Designing a minibinder against FlgN

The target is the flagellar protein FlgN from Cohnella.

Target sequence: MSIQSLLNTLNSLSDIHEELLELAHEKQKAVIENRIDQLMTFTAKESKSIATMEQLNRDITQFTLQCWTELGLTPKPASTLADLMQALHRAEHKQALKAAGDRLREQVQLLKDQNERNQLLVRQSLEFLGFQIDLLSAPYDEDMTYSPNRSGSSGTPRRTFDTRA

Starting binder: MSERVEEFERSLARILAIATPEELQKVLEYIEARLKGGEGREEFEEEWEELLELIRELKRAAEEAE

Folding the sequences together gives this model.
Amino acid sequence: MSIQSLLNTLNSLSDIHEELLELAHEKQKAVIENRIDQLMTFTAKESKSIATMEQLNRDITQFTLQCWTELGLTPKPASTLADLMQALHRAEHKQALKAAGDRLREQVQLLKDQNERNQLLVRQSLEFLGFQIDLLSAPYDEDMTYSPNRSGSSGTPRRTFDTRA
Amino acid sequence: MSERVEEFERSLARILAIATPEELQKVLEYIEARLKGGEGREEFEEEWEELLELIRELKRAAEEAE
Repeated sequence: MSIQSLLNTLNSLSDIHEELLELAHEKQKAVIENRIDQLMTFTAKESKSIATMEQLNRDITQFTLQCWTELGLTPKPASTLADLMQALHRAEHKQALKAAGDRLREQVQLLKDQNERNQLLVRQSLEFLGFQIDLLSAPYDEDMTYSPNRSGSSGTPRRTFDTRA
Repeated sequence: MSERVEEFERSLARILAIATPEELQKVLEYIEARLKGGEGREEFEEEWEELLELIRELKRAAEEAE
């Protein structure tokens, strides 16, 4: 019956979200151990899990439609899992769908929150990495041990002083 | 000399640990563009070349990630 396929898919999707949250932890451990090879391995696993998550999302849509069809109903375009839960006849199916949906909603929010926080940290870390690149770059006058006489007043391509405002 | 490359690698590793795979590809392309658009200081020429090669290797590895 399609409701069991839907429930299995919802729980698999929650498991994938949980795995992605755990992979973030494992990548942090690899940073502490200075293992870039492990970081790339975990990144590859992360990519596979994301691809699986995207397929499971498509499966959810398909199995949800099948559940509506088996009930003899035509869902509205905006129909939700909560609407399906209301339409189901058996209490055990309603309870299972609610539990799976609630679990998934929690996991989606946890991963979303983690990704939003990490996105900010990535941007901040990129700024620092840019500074490290600048220290290794051929400098203009300000940080040389001597100033070549380049009164070439261009100033065009550069802001002075590391762009501090 | 290699100390600055090690610091760069640690900073890069922190980004690798928290970036999504899609974001990582964009980050590596950005870093590569910065390195190619610049010119290494003579005293750090070997380190500059090491950074360029590291970024190329990571880009190849990231493209293999699915």

Every structure and every effect on binding described here is a computed prediction, not a measurement.

Round 1. We begin with Glu42→Ala, at a binder loop position with no stable target contact. Predicted affinity after the swap is sharply reduced, so the starting design remains our reference. Alanine makes no contact either, but binder Arg41 loses target Pro139 and binder Phe44 loses target Leu136. The glutamate may help hold this loop in shape.

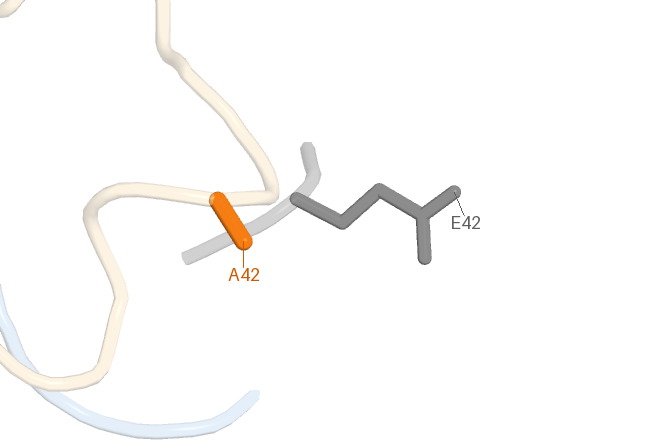
Glu42→Ala with the old binder laid onto the new pose, old side chain gray and new orange; target residues, blue in these close-ups, are too distant to appear. Throughout, dashed lines are the polar contacts of just the one model drawn; the text counts only contacts that most of the models share.

Round 2. Next come Leu12→His and Arg34→Met. Leu12, on the binder's first helix, grazes target Leu129; Arg34, on its second, hydrogen-bonds to the backbone of target Gly130 and forms a salt bridge with Asp134. This binder is predicted to engage FlgN far less tightly than the reference, and is dropped. It cannot be placed reliably. Methionine cannot form that salt bridge, and histidine is more polar than leucine, so either could be responsible.

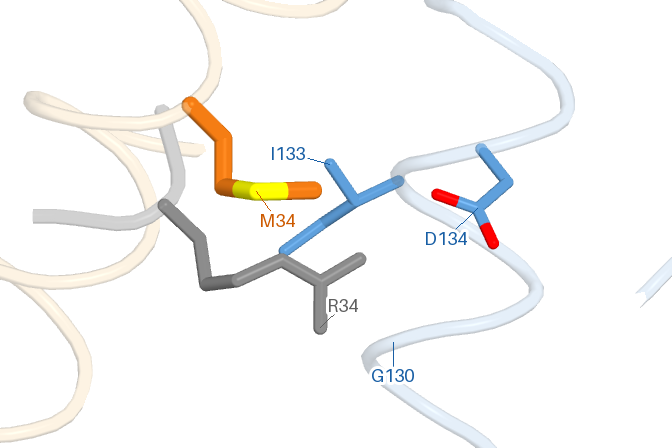
Arg34→Met near target Gly130, Ile133 and Asp134, with the variant laid onto the earlier pose.

Round 3. We try Glu7→Ser with Leu12→Phe, both on the first helix. Glu7's backbone hydrogen-bonds to target Gln132, and Leu12 brushes target Leu129. Per the model, the pair probably impairs recognition, so we leave it. Ser7 adds a hydrogen bond to Gln132 and Phe12 rests against Leu129, but the binder shifts and its Leu16 loses a backbone hydrogen bond to target Lys27. Local gains may not repay a disturbed fit.

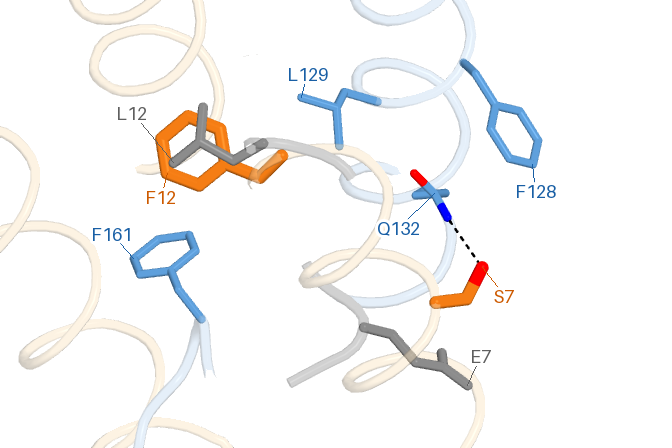
Glu7→Ser and Leu12→Phe near target Phe128, Leu129 and Gln132, with the old binder laid onto the new pose.

Round 4. Now take Ser11→Arg and Trp48→Leu. Ser11 hydrogen-bonds to target Gln132, while Trp48, on the binder's third helix, covers target Ile133, Leu136 and Ser137. The pair is likely to be highly detrimental to binding, and the reference stays. No dependable pose emerges. Leucine may leave that largely hydrophobic patch underfilled, or arginine may crowd its neighbors.

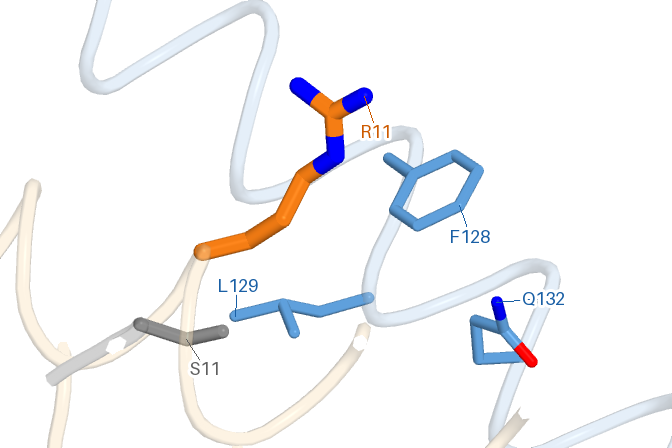
Ser11→Arg beside target Phe128, Leu129 and Gln132.

Round 5. Here Leu12→Phe accompanies Ile15→Glu. Leu12 just reaches target Leu129, and Ile15 lies against target Val122, Ser125 and Leu126. The computed binding call is a large loss, and we keep neither swap. The binder's placement becomes uncertain. Phe12 did dock in round 3, so suspicion falls on a charge facing a mostly nonpolar surface, though that swap is not isolated.

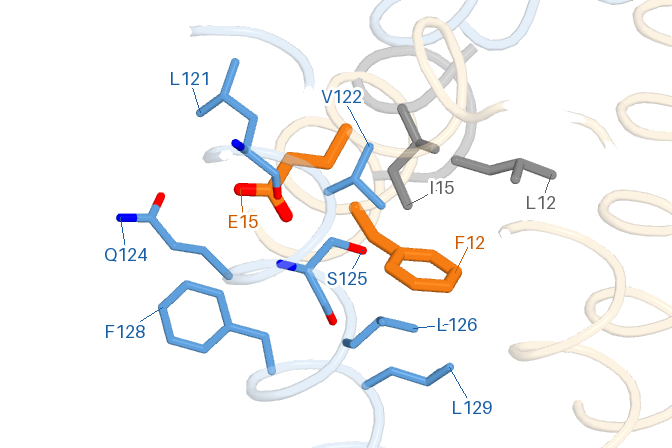
Ile15→Glu and Leu12→Phe along the target helix from Leu121 to Leu129.

Round 6. We try Ile18→Leu alone, where the first helix ends against target Asn118, Leu121 and Val122. Predicted affinity falls steeply, and the reference is unchanged. The model finds no trustworthy pose. Leucine has isoleucine's size and hydrophobicity, differing in where it branches, and the contacts do not explain so large an effect.

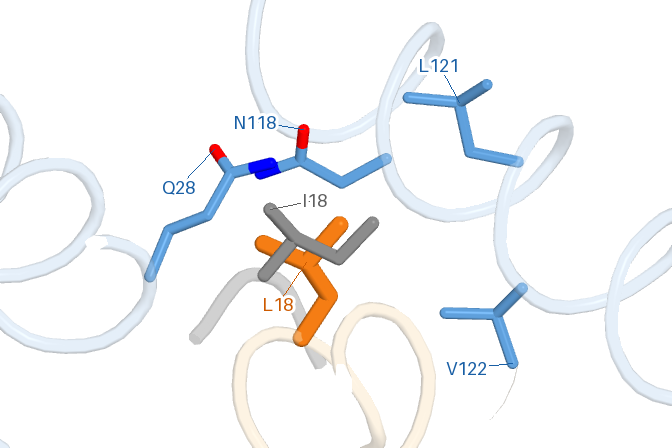
Ile18→Leu among target Gln28, Asn118, Leu121 and Val122.

Round 7. Next we pair Ile18→Thr with Arg41→Trp. Ile18 meets target Asn118, Leu121 and Val122. Arg41, in the binder's loop, hydrogen-bonds to the backbones of target Leu135 and Leu136 and lies along Leu136 through Pro139. This binder is expected to hold FlgN much less tightly, and is set aside. Its position is unresolved. Threonine offers less nonpolar surface, while tryptophan lacks arginine's flexible reach; either might matter.

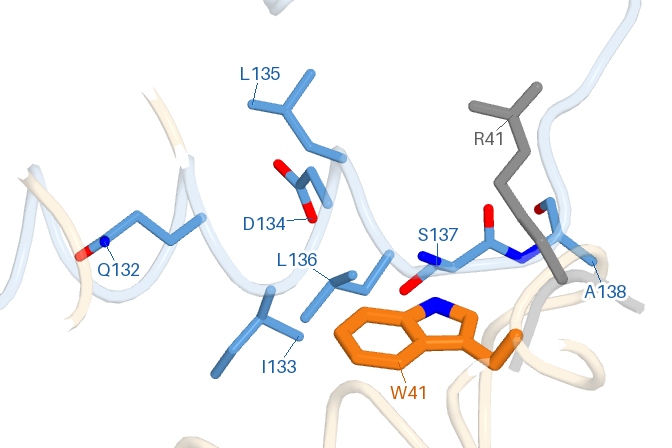
Arg41→Trp beside target Gln132 through Ala138, with the variant laid onto the earlier pose.

Round 8. Consider Leu35→Pro, late in the second helix, where leucine touches target Ile133. Per the model, it probably impairs recognition severely, so Leu35 stays. There is no reliable complex to inspect. Proline lacks the backbone NH that a helix uses, so it plausibly distorts this segment while also giving up a hydrophobic contact.

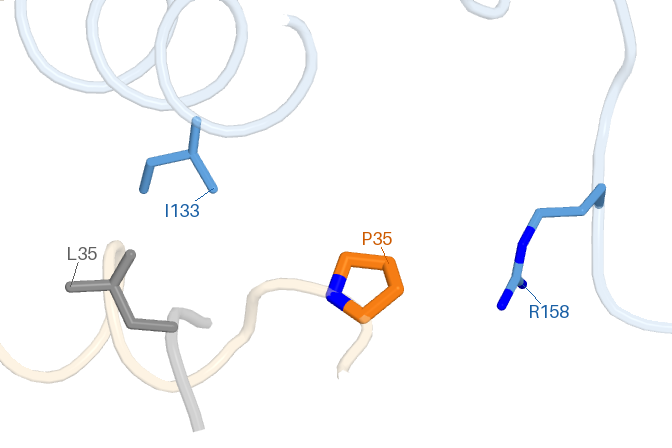
Leu35→Pro near target Ile133 and Arg158, with the variant laid onto the earlier pose.

Round 9. We turn to Gly38→Arg, at a loop position with no persistent target contact. The swap is likely beneficial for binding, and this design becomes the reference. Arg38 forms a salt bridge with target Asp134 and a hydrogen bond to Ser137, while binder Tyr30 gains a hydrogen bond to the backbone of target Leu126. A long, positive side chain appears to reach an acidic partner that glycine could not.

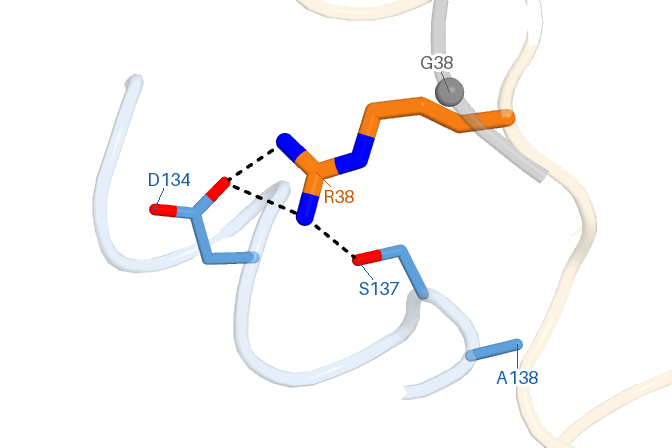
Gly38→Arg beside target Asp134, Ser137 and Ala138.

Round 10. With Arg38 in place, we try Leu16→Val and Ile18→Leu. Leu16 touches target Ile36 and Leu39, and its backbone hydrogen-bonds to Lys27; Ile18 meets target Asn118, Leu121 and Val122. The computed call is a gain, and both swaps join the reference. Val16 keeps Lys27 and Leu39 but releases Ile36, and Leu18 trades Val122 for Gln28. Recall that Leu18 fared badly in round 6. Its effect seems to depend on context, perhaps Val16, Arg38 or both, and neither new swap can take sole credit.

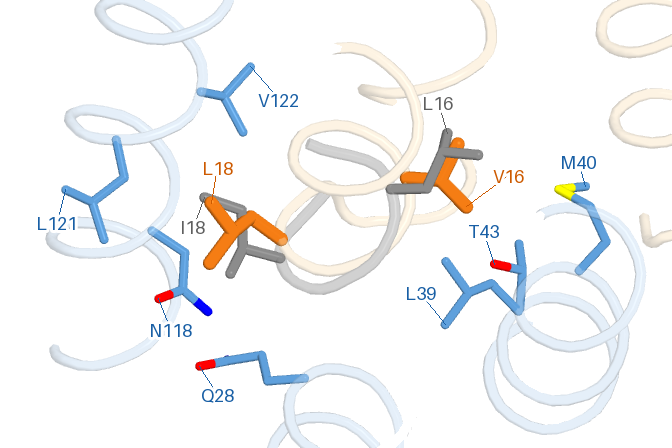
Leu16→Val and Ile18→Leu among target Gln28, Leu39, Met40, Asn118, Leu121 and Val122.

Round 11. Now come Glu42→Lys and Ala61→Val. Glu42 has no lasting target contact, and Ala61, on the third helix, touches target Met40. Predicted affinity is greatly reduced, so both are discarded. Neither new residue holds a contact, and binder Ser11 loses its hydrogen bond to target Gln132. Together with round 1, this suggests an indirect role for Glu42, although branched valine may also suit the helix poorly.

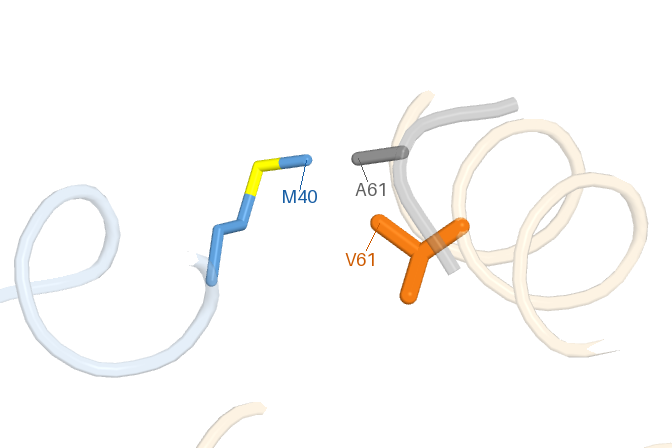
Ala61→Val near target Met40.

Round 12. One position along the loop we try Glu43→Val, again replacing a residue without a stable target contact. This binder is predicted to engage FlgN far less tightly, and Glu43 stays. Valine finds no partner, the pose moves, and binder Leu12 and Ala13 leave target Ile36. Loop shape or charge may matter here, but direct contacts give no explanation.

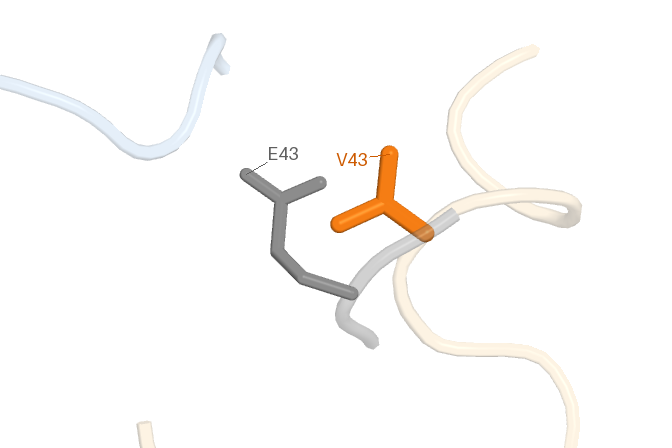
Glu43→Val with the old binder laid onto the new pose and no target residue close enough to draw.

Round 13. We test Ala61→Met, where the small alanine sits against target Met40. Per the model, recognition is probably left intact, and the reference stands. Met61 keeps Met40 and also reaches target Asp37. There seems to be room for a flexible side chain, but laying a nonpolar group beside an acid probably earns little.

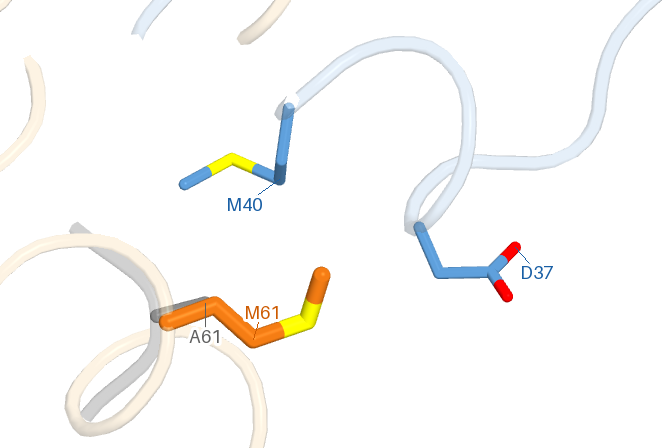
Ala61→Met beside target Asp37 and Met40.

Round 14. Next is Ile15→Leu; in the current reference, Ile15 rests on target Ser125 and Leu126. The swap is likely detrimental to binding, so we retain isoleucine. Leu15 keeps those contacts and adds target Val122, while binder Leu51 loses target Leu136. Isoleucine's shape may seat the binder better, even though leucine touches more locally.

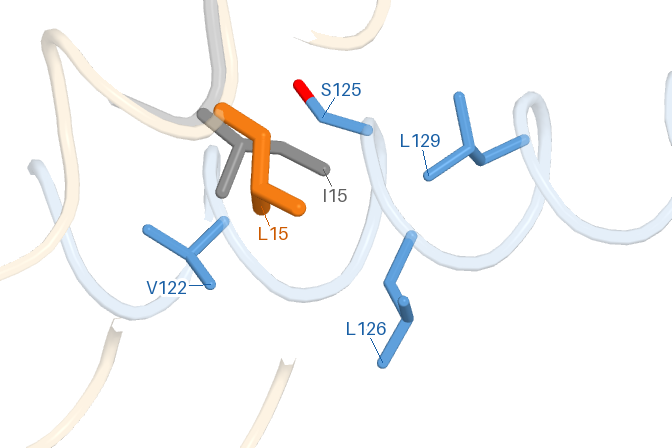
Ile15→Leu against target Val122, Ser125, Leu126 and Leu129.

Round 15. We combine Ala19→Ser and Tyr30→Arg. Ala19, in the turn after the first helix, makes a backbone hydrogen bond to target Lys27, and Tyr30 leans on target Leu126. The computed call is essentially no change, and neither is adopted. Ser19 preserves the bond, which needs no particular side chain, while Arg30 only skims Leu126. New hydrogen bonds, from binder Glu23 to target Gln119 and binder Arg38 to target Tyr140, may compensate.

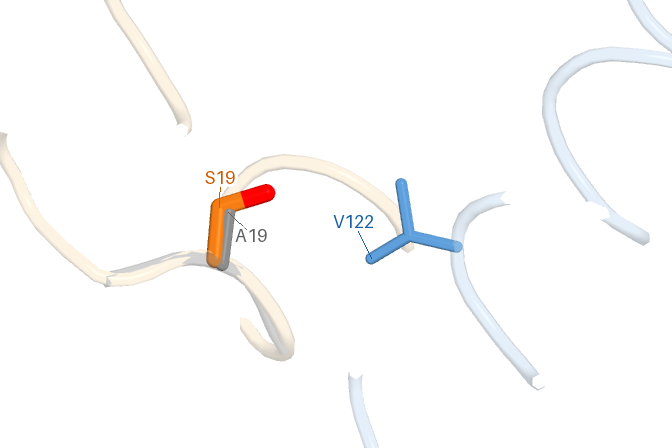
Ala19→Ser near target Val122.

Round 16. Here we try Ser11→Glu and Ala13→Leu. Ser11 touches target Leu129 and hydrogen-bonds to Gln132; Ala13 touches target Ile36. Predicted affinity is about unchanged, so the reference holds. Glu11 hydrogen-bonds to target Ser125 instead and lies against Phe128 and Leu129, and Leu13 spreads over target Val31, Ile36 and Leu39. Binder Arg4, Glu7 and Leu12 lose contacts, however, so gains and losses may cancel.

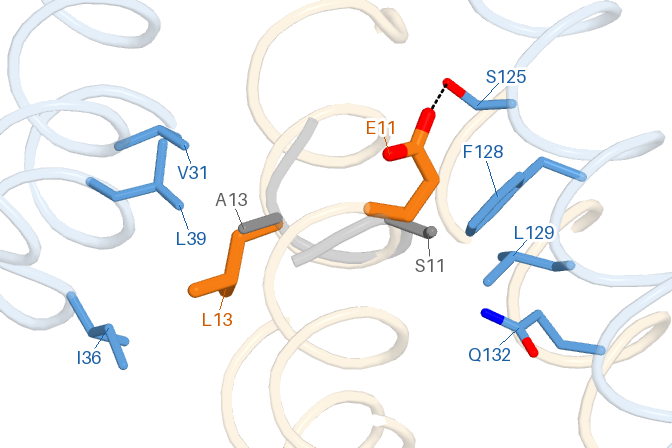
Ser11→Glu and Ala13→Leu among target Val31, Ile36, Leu39, Ser125, Phe128, Leu129 and Gln132.

Round 17. We take Leu12→Lys with Ala17→Gln. Leu12 now touches target Ile36 and Leu129, and Ala17 nestles against target Lys27, Gln28 and Val31. This binder is expected to engage FlgN much less tightly, and is not kept. Lys12 holds no contact, Gln17 lies against target Val31 and Leu39, and the pose shifts, breaking the hydrogen bonds from binder Glu7 and Ser11 to target Gln132. Charge at a hydrophobic site, bulk in a snug one, or both could be the cause.

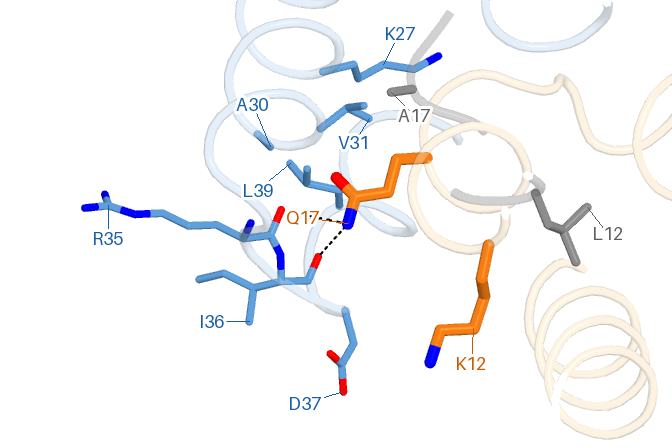
Leu12→Lys and Ala17→Gln near target Lys27, Val31, Ile36 and Leu39.

The best design overall comes from round 10 and carries Leu16→Val, Ile18→Leu and Gly38→Arg. It is predicted to bind far better than the start, with a confidently modelled interface.

Final binder: MSERVEEFERSLARIVALATPEELQKVLEYIEARLKGREGREEFEEEWEELLELIRELKRAAEEAE

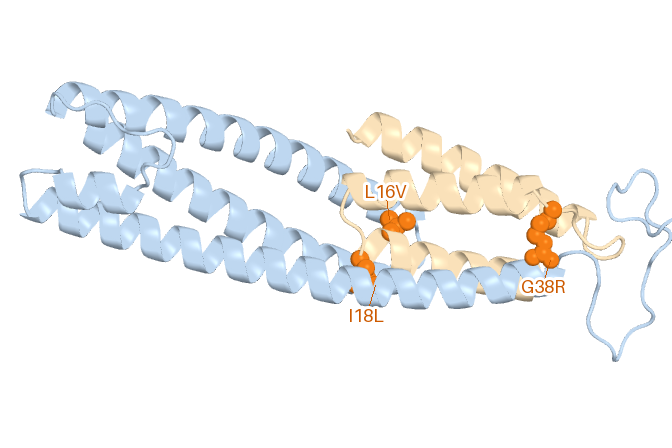
The whole final complex, with the target pale blue, the binder pale orange and side chains that differ from the start as orange spheres.

So what does FlgN want? The predictions favor nonpolar cover for its Leu126, Leu129, Ile133 and Leu136, supplied by binder Phe8, Leu12, Ile15, Ile31, Leu35 and Trp48, with isoleucine preferred over leucine at 15. Toward target Lys27, Gln28 and Leu39, they favor Val16 and Leu18 together, in a binder that has Arg38, with a small Ala17 between them. Binder Pro21 and the third helix cover the target surface from Met40 to Ile50.

They also favor positive charge near target Asp134, from binder Arg34 and Arg38; the latter is the only swap that improves predicted binding by itself. Hydrogen bonds complete the fit, from the first helix and its turn to target Gln132 and Lys27, and from the backbones of binder Glu39 and Arg41 to target Ala138 and Leu136.

Binder positions 11, 13, 19, 30 and 61 accept some substitutions without predicted gain. The predictions argue against proline at 35 and against replacing Glu42 or Glu43, though neither glutamate keeps a contact with FlgN. On the weaker evidence of paired swaps, they also discourage polar or charged residues at 12 and 15, and giving up Arg34, Arg41 or Trp48.